The surface this nanobody covers is made of a loop, the helix that follows it, and part of another helix near the target's N terminus. It offers exposed nonpolar side chains with polar and charged ones around them. The target is a NIF system FeS cluster assembly NifU N-terminal domain-containing protein from Rhodospirillales, possibly just one domain of it.

Target sequence: MIDNIYNKDVIRLAANISGLEQIDNACSRISLRSPLCGSSIEVAIVVKDTIITGYSQKITACALGQASASIMANAVKGKSRNNIITVRDQVKVMLNSGVINFEPDWIQLACLLPAREAKARHGAILLPFDAVLKAFGECENN

Starting nanobody: QVQLQESGGGLVQAGGSLRLSCAASGNIFIDNAMGWYRQAPGKEREFVAAILDSGLPNYADSVKGRFTISRDNAKNTVYLQMNSLKPEDTAVYYCASANNAYWGQGTQVTVSS

Predicted complex (target, then binder):
């Protein structure tokens, strides 16, 4: 039942997570926690001309959350707030219905499809997206 | 310089088969996920299939059971075997990579009745 959600792609992504170095010029640094599974993330971003140009993260999560954060770190630069909203919604659709519809930068998220059956883990998977969007809001307010 | 190059498109009758290929530069292909997308006239580009670094495939519902994506890591090449083709499969088919989102130029597939 749950054994296949920690597949080889998930484990490799979790083991090779990037974006761990601090950045100096972040316009926002926020922390977010998923209460159901206890995962947490801190993100820092730089935004120029409505586009994310810098990203740093610190994640404490199961391998699913770590894989999600790994994919975020690999793809986030060059993205707008609307790009992140769109991909977060596509993750929700995948987790609720099994439908895959990602732009190329995000197709590795398909490795998280088996977690559809593990509803308590969905918060950890969404955490990097929710954190980036909150951080983006703070950059825009300041 | 072309970083992703599709081939294998053409004209085929309904019920027929085609095999598309996508040759990629090694830096794009290695440790990366690859996908096929298509765009029919007057429609938005849509997802067809993806293959993860591990070889795990994923398909759009409309092509499940008819199309097979595969990869040959020694040749830095992704394939799309398209069987039981229907007129609604008519489109330009694009290869794309994850991470930096490189796109090929596309190859035309036309399925006649």
């Amino acid at each position: 039942m749950i054994d296949n959600i920690y597949n080889k792609d998930v484990i490799r992504l979790a083991a090779n997570i990037s974006g761990l170095e601090q950045i100096d010029n972040a316009c926002s640094r926020i922390s977010l926690r998923s209460p159901l599974c206890g995962s947490s993330i801190e993100v820092a971003i730089v935004v120029k001309d409505t586009i994310i140009t810098g990203y740093s993260q610190k994640i404490t999560a199961c391998a699913l959350g770590q894989a999600s954060a790994s994919i975020m770190a690999n793809a986030v630069k060059g993205k707008s707030r609307n790009n992140i909203i769109t991909v977060r919604d596509q993750v929700k659709v995948m987790l609720n219905s099994g439908v895959i519809n990602f732009e190329p930068d995000w197709i590795q998220l398909a490795c998280l499809l088996p977690a559809r059956e593990a509803k308590a883990r969905h918060g950890a998977i969404l955490l990097p997206f929710d954190a980036v969007l909150k951080a983006f809001g703070e950059c825009e307010n300041n | 310089q072309v970083q992703l190059q599709e081939s294998g498109g053409g004209l085929v009758q309904a019920g027929g088969s085609l095999r598309l290929s996508c040759a990629a530069s090694g830096n794009i292909f290695i440790d990366n996920a690859m996908g096929w997308y298509r765009q029919a006239p007057g429609k938005e580009r849509e997802f067809v299939a993806a293959i993860l670094d591990s070889g795990l495939p994923n398909y759009a519902d409309s092509v499940k059971g008819r199309f097979t994506i595969s990869r040959d890591n020694a040749k830095n090449t992704v394939y799309l075997q398209m069987n039981s083709l229907k007129p609604e499969d008519t489109a330009v088919y694009y290869c794309a990579s994850a991470n930096n989102a490189y796109w090929g130029q596309g190859t035309q597939v036309t399925v006649s009745s």

All structures and changes in binding here are computed, not measured. Residues are numbered sequentially along each chain, without an antibody numbering scheme.

At the start, the binder's framework residues Y37, F47 and W103 lie on the target loop at I100, F102 and P104. CDR2 reaches the target's D9, R12, A110 and C111, and an alanine from each CDR meets its I107.

One of these alanines is A98, in CDR3. What happens when A98→N puts a small amide where a methyl group rests against the target's I107? The variant ranks higher and becomes the best design so far. N98 lies against the target's D105 and Q108 instead, and the binder's A50 also loses contact with I107. An amide probably suits these polar neighbours, although no specific hydrogen bond appears.

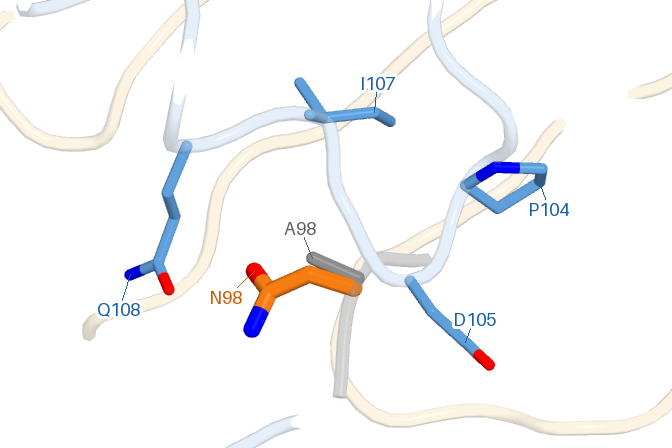
A98→N beside target P104, D105, I107 and Q108, with the old side chain gray, the new one orange and the target's residues blue. Here and below, any dashes link polar atoms that lie close in one sampled model; the text follows the consensus of the predictions, so the two can differ.

The binder's D31, in CDR1, only grazes the target's Q108, while N98 meets both D105 and Q108. How does the pair D31→Y and N98→T fare? Predicted binding is much weaker, and neither mutation is kept. Y31 finds no lasting partner. T98 touches the target's D105 and hydrogen-bonds to the backbone of P104 and D105, and the binder's Y37 gains I107. Added hydrogen bonds evidently guarantee little. Losing Q108 may matter, but the effects of the two mutations cannot be separated.

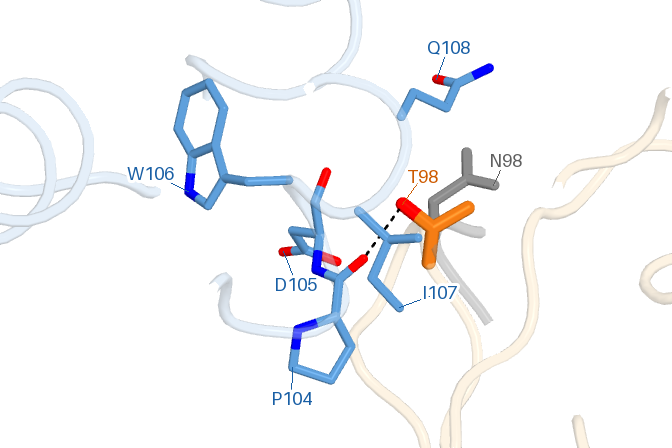
N98→T with the target stretch from P104 to Q108.

In CDR2, L52 sits against the target's D9, A110 and C111, and in CDR3, S97 just brushes its P104. What comes of L52→I together with S97→V? This variant ranks far lower and is dropped. It cannot be placed reliably on the target, so there are no new contacts to read. Both new side chains branch next to the backbone, and either might disturb the local shape.

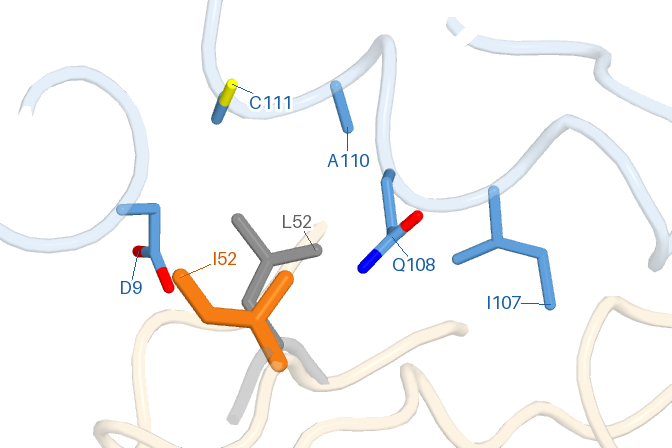
L52→I with target D9, I107, Q108, A110 and C111.

What about A33→I, which enlarges the CDR1 alanine touching the target's I107? The predicted effect is strongly negative, and alanine stays. No dependable binding arrangement emerges. Two isoleucines are chemically compatible, so the likelier problem is a lack of room.

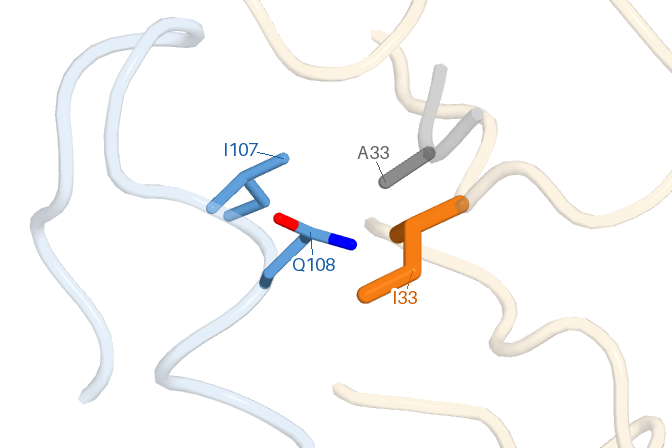
A33→I beside target I107 and Q108.

The binder's L56, in CDR2, hardly reaches the target's D9. Does an aromatic ring, through L56→Y, change anything? The ranking is about the same, so leucine is retained. Tyrosine makes equally slight contact with D9, which suggests a position on the rim with space to spare.

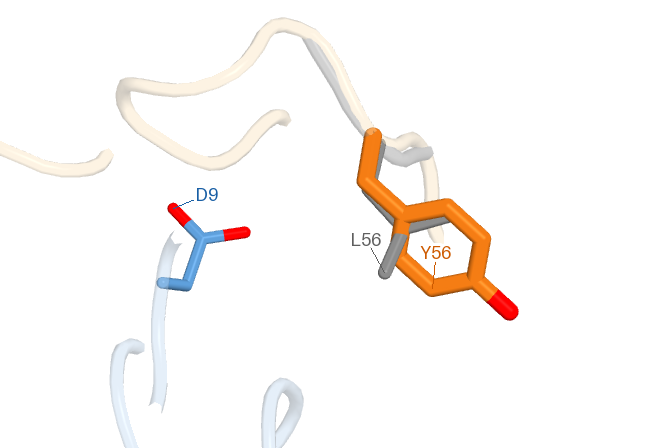
L56→Y near target D9.

Further along CDR2, N58 rests on the target's I100 and A110. What follows when N58→G removes its side chain? Predicted binding is essentially unchanged, and the mutation is not adopted. Glycine keeps only a glancing contact with I100, so asparagine seems to contribute little on this nonpolar patch.

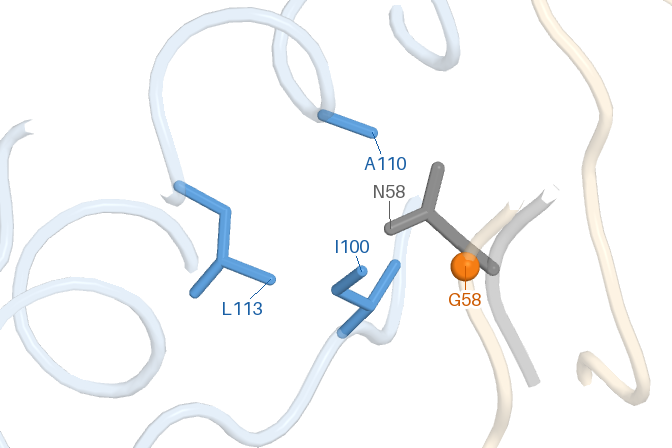
N58→G with target I100, A110 and L113.

How does the binder respond to S97→A, which removes the hydroxyl from a residue scarcely touching the target's P104? The variant is expected to be a much weaker binder, and serine remains. A97 is just as marginal at P104. The backbone of the binder's A101 gains a hydrogen bond to the target's D105, while that of S54 loses its bond to D9. These contacts do not readily explain so large a fall; perhaps the hydroxyl helps shape CDR3.

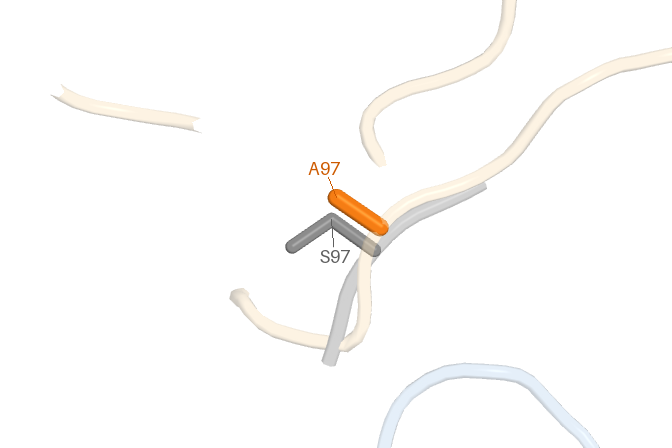
S97→A, with no target residue close enough to be drawn.

D53 in CDR2 forms a salt bridge with the target's R12, and the binder's N98 lies against D105 and Q108. Where do D53→P and N98→Y together leave the design? It ranks far below the best design so far, and the pair is set aside. No trustworthy model of the complex results. Proline removes a charge and restricts the backbone, while tyrosine adds considerable bulk, and either could be responsible.

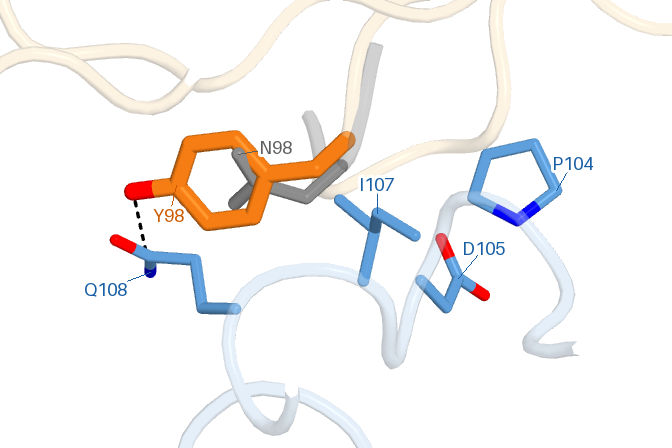
N98→Y with target P104, D105, I107 and Q108.

Suppose L52→N turns the leucine lying on the target's D9, A110 and C111 into a polar residue of similar shape. What then? Predicted binding is far weaker, so the mutation is rejected. The nanobody is modelled in a different placement, with N52 against the target's L36. The original site probably depends on nonpolar surface at binder position 52.

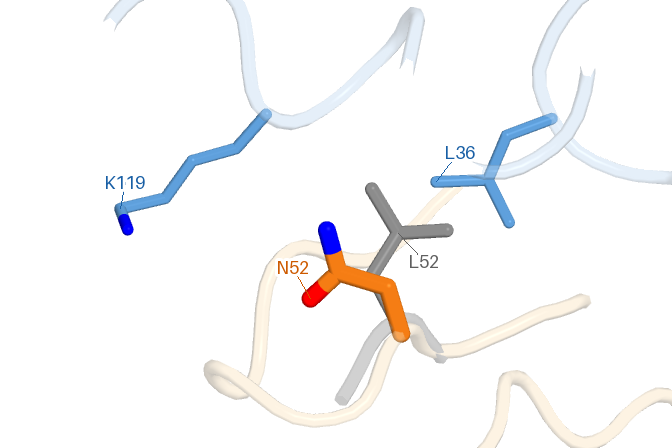
L52→N with target L36 and K119.

At the end of CDR1, G35 makes only faint contact with the target's I107. What does G35→E do? Its predicted effect is large and negative, and glycine is kept. The variant has no well-defined position on the target. A long, charged side chain would plausibly be both crowded and cut off from water beside I107.

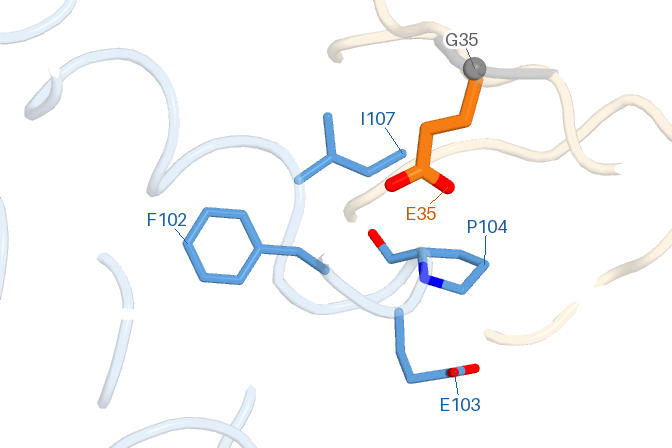
G35→E with target F102, E103, P104 and I107.

A96, at the base of CDR3, sits against the ring of the target's P104. Which way does the larger hydrocarbon of A96→L move the design? It ranks much lower, leaving alanine in place. No reliable complex is predicted. Since the binder's Y37 and W103 also meet that proline, leucine may overfill an occupied space.

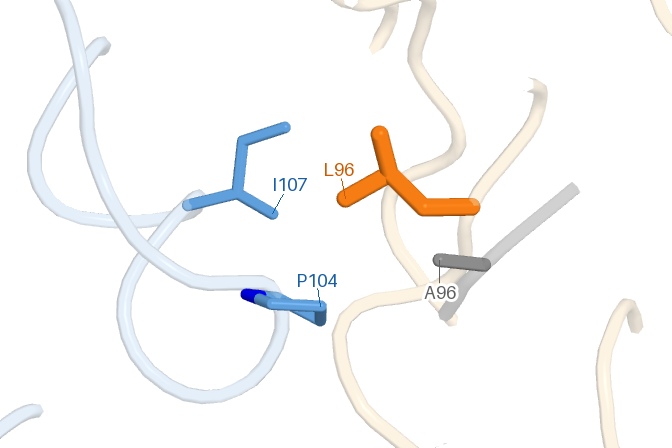
A96→L beside target P104 and I107.

N98→Q keeps the amide of the residue touching the target's D105 and Q108 but lengthens it by one carbon. How much does that matter? The variant is expected to be a far weaker binder and is discarded. Its placement is too uncertain to give contacts. As the functional group is unchanged, asparagine's advantage probably lies in its reach and geometry.

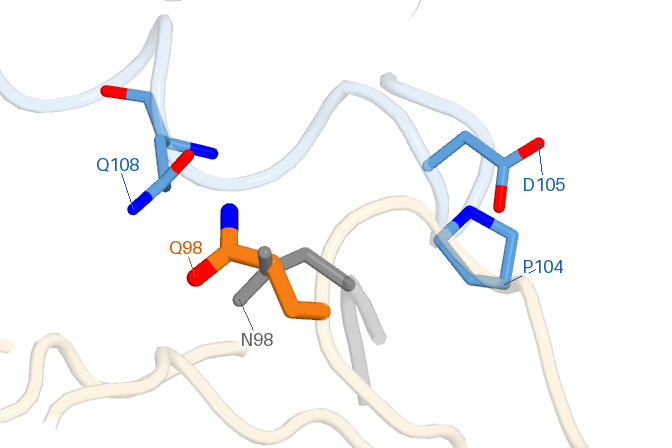
N98→Q with target P104, D105 and Q108.

Back at the leucine that meets the target's D9, A110 and C111, what is the effect of L52→M? Predicted binding is stronger, and M52 joins N98 in the best design so far. Methionine keeps the target's D9 and C111 and exchanges A110 for Q108. The binder's Y37 gains I107, while S54 loses its backbone hydrogen bond to D9. A flexible, unbranched side chain may follow this surface more closely while preserving the nonpolar character that asparagine lacks.

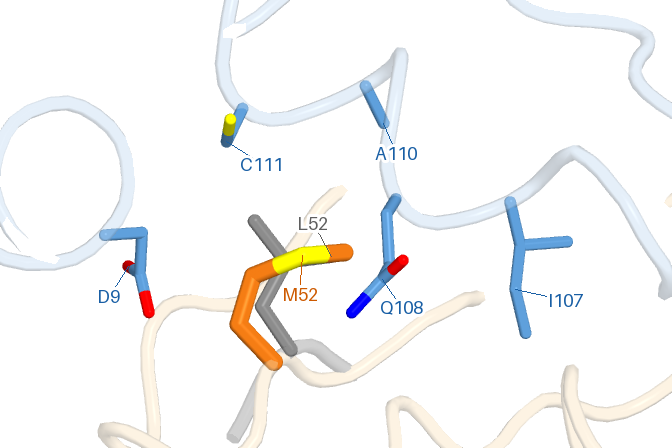
L52→M with target D9, I107, Q108, A110 and C111.

In this design the binder's L56 leans on the target's C111. What happens if L56→V shortens it? The predicted effect is roughly neutral, and leucine is carried forward. Valine gives up C111 and merely skims the target's D9. Taken with the tyrosine variant, this suggests that little depends on the exact side chain here.

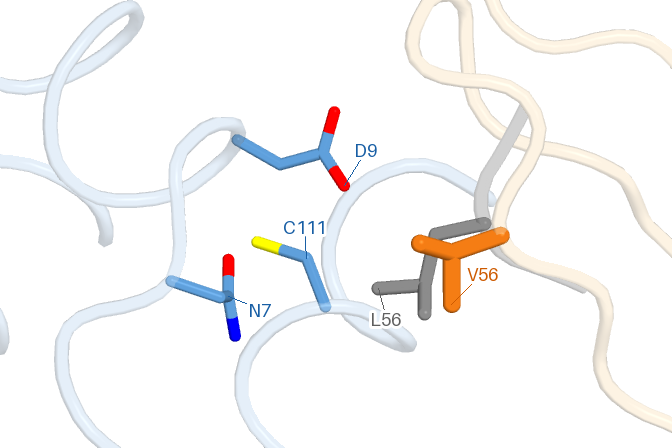
L56→V with target N7, D9 and C111.

How does N98→F fare, replacing the amide beside the target's D105 and Q108 with a nonpolar ring? The variant ranks far lower, so asparagine stays. F98 touches the same residues, but its surroundings rearrange. The target's I107 loses the binder's A33 and Y37 and gains F47 and A50, and the binder's M52 parts from Q108. The ring probably pushes the interface out of adjustment, consistent with the size limit that glutamine suggests.

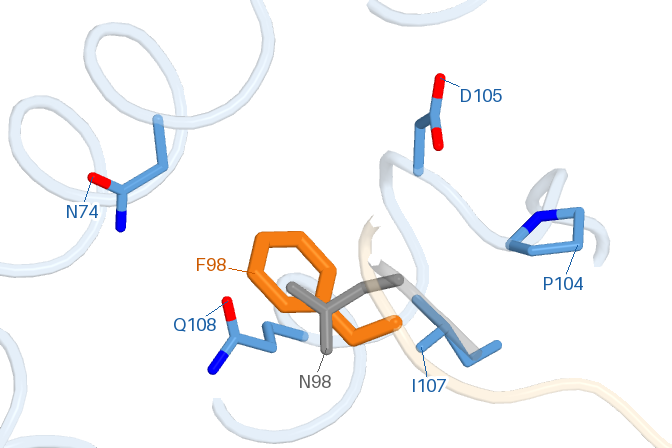
N98→F with target N74, P104, D105, I107 and Q108.

The binder's D53 pairs with the target's R12, and its N58 lies on the target's I100 and A110. What if D53→N and N58→D move the negative charge from one position to the other? Predicted binding is much weaker, and both mutations are dropped. The nanobody shifts, and neither new residue holds a stable contact. Its A33 and Y37 lose the target's I107, and its S54 loses K8. The cause could be the missing salt bridge, a carboxylate facing a nonpolar patch, or both.

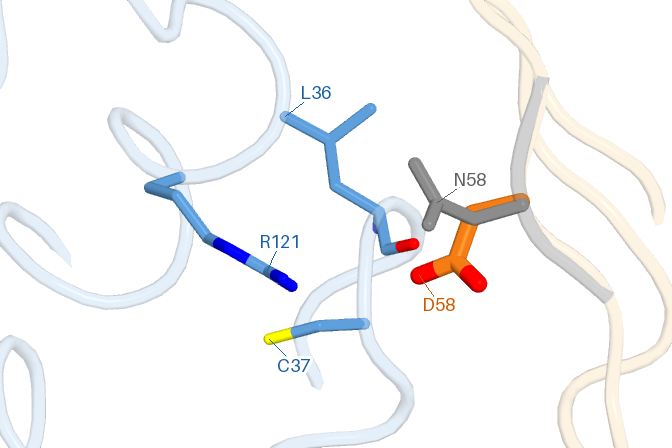
N58→D with target L36, C37 and R121.

Starting again from D53 on the target's R12 and N58 on its I100 and A110, what do D53→P and N58→Y bring? The predicted effect is positive, and both are kept. P53 rests against R12 without a salt bridge, and Y58 spreads across the target's I100, A110, C111 and L113. The binder's S54 regains its backbone hydrogen bond to D9 but leaves K8, and its L56 meets N7. The aromatic ring plausibly covers a patch that asparagine underuses, and proline may steady CDR2, though neither mutation is tested alone. Proline's acceptance here also makes N98→Y the likelier trouble in its earlier pairing.

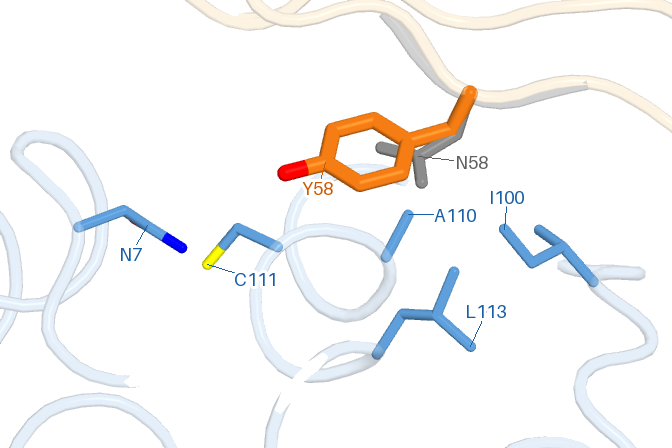
N58→Y with target N7, I100, A110, C111 and L113.

The binder's A33 now only brushes the target's I107 and Q108. What results when A33→F places a ring there? The variant is expected to be a much weaker binder, and alanine is retained. F33 does reach the target's P104 and I107, but the binder's Y37 loses I107, M52 loses C111 and P53 loses R12. As with isoleucine, size is the likely problem, with the ring propping other parts of the interface apart.

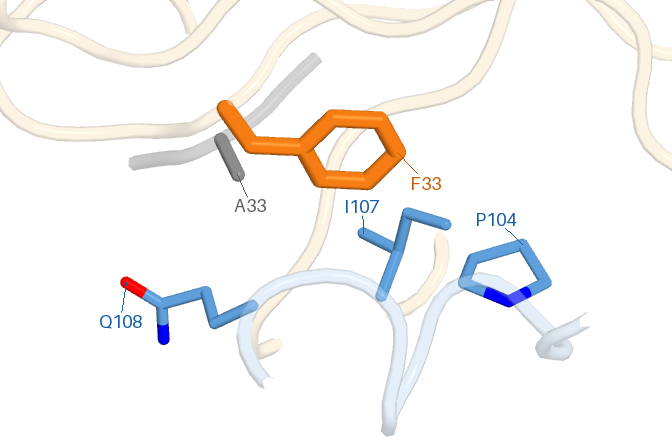
A33→F with target P104, I107 and Q108.

The best design overall therefore carries L52→M, D53→P, N58→Y and A98→N. It ranks far higher than the starting nanobody, and its interface is predicted with confidence.

Final sequence: QVQLQESGGGLVQAGGSLRLSCAASGNIFIDNAMGWYRQAPGKEREFVAAIMPSGLPYYADSVKGRFTISRDNAKNTVYLQMNSLKPEDTAVYYCASNNNAYWGQGTQVTVSS

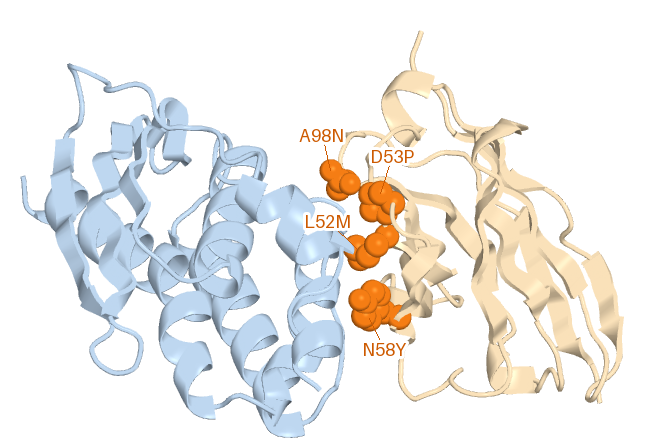
The whole final complex, with the target pale blue, the binder pale orange and the side chains that differ from the start as orange spheres.

For this target, the predictions favor a binder that fits closely around P104 and I107. The binder's Y37, F47 and W103 provide an aromatic surface there, helped by A50, and Y37 hydrogen-bonds to the backbone of the target's F102, although none of these is varied. Beside them, the predictions prefer small residues at binder positions 33, 35 and 96, serine at 97, and a compact asparagine at 98 facing the target's Q108.

In CDR2 they favor flexible, nonpolar methionine at 52, along with the combination of proline at 53 against the target's R12 and tyrosine at 58 over its I100, A110, C111 and L113. Binder position 56 tolerates both a smaller and a larger side chain. The changes to avoid, on these predictions, are added bulk at 33 or 96, glutamate at 35, a short polar residue at 52, loss of the hydroxyl at 97, side chains larger than asparagine at 98, and moving the negative charge from 53 to 58.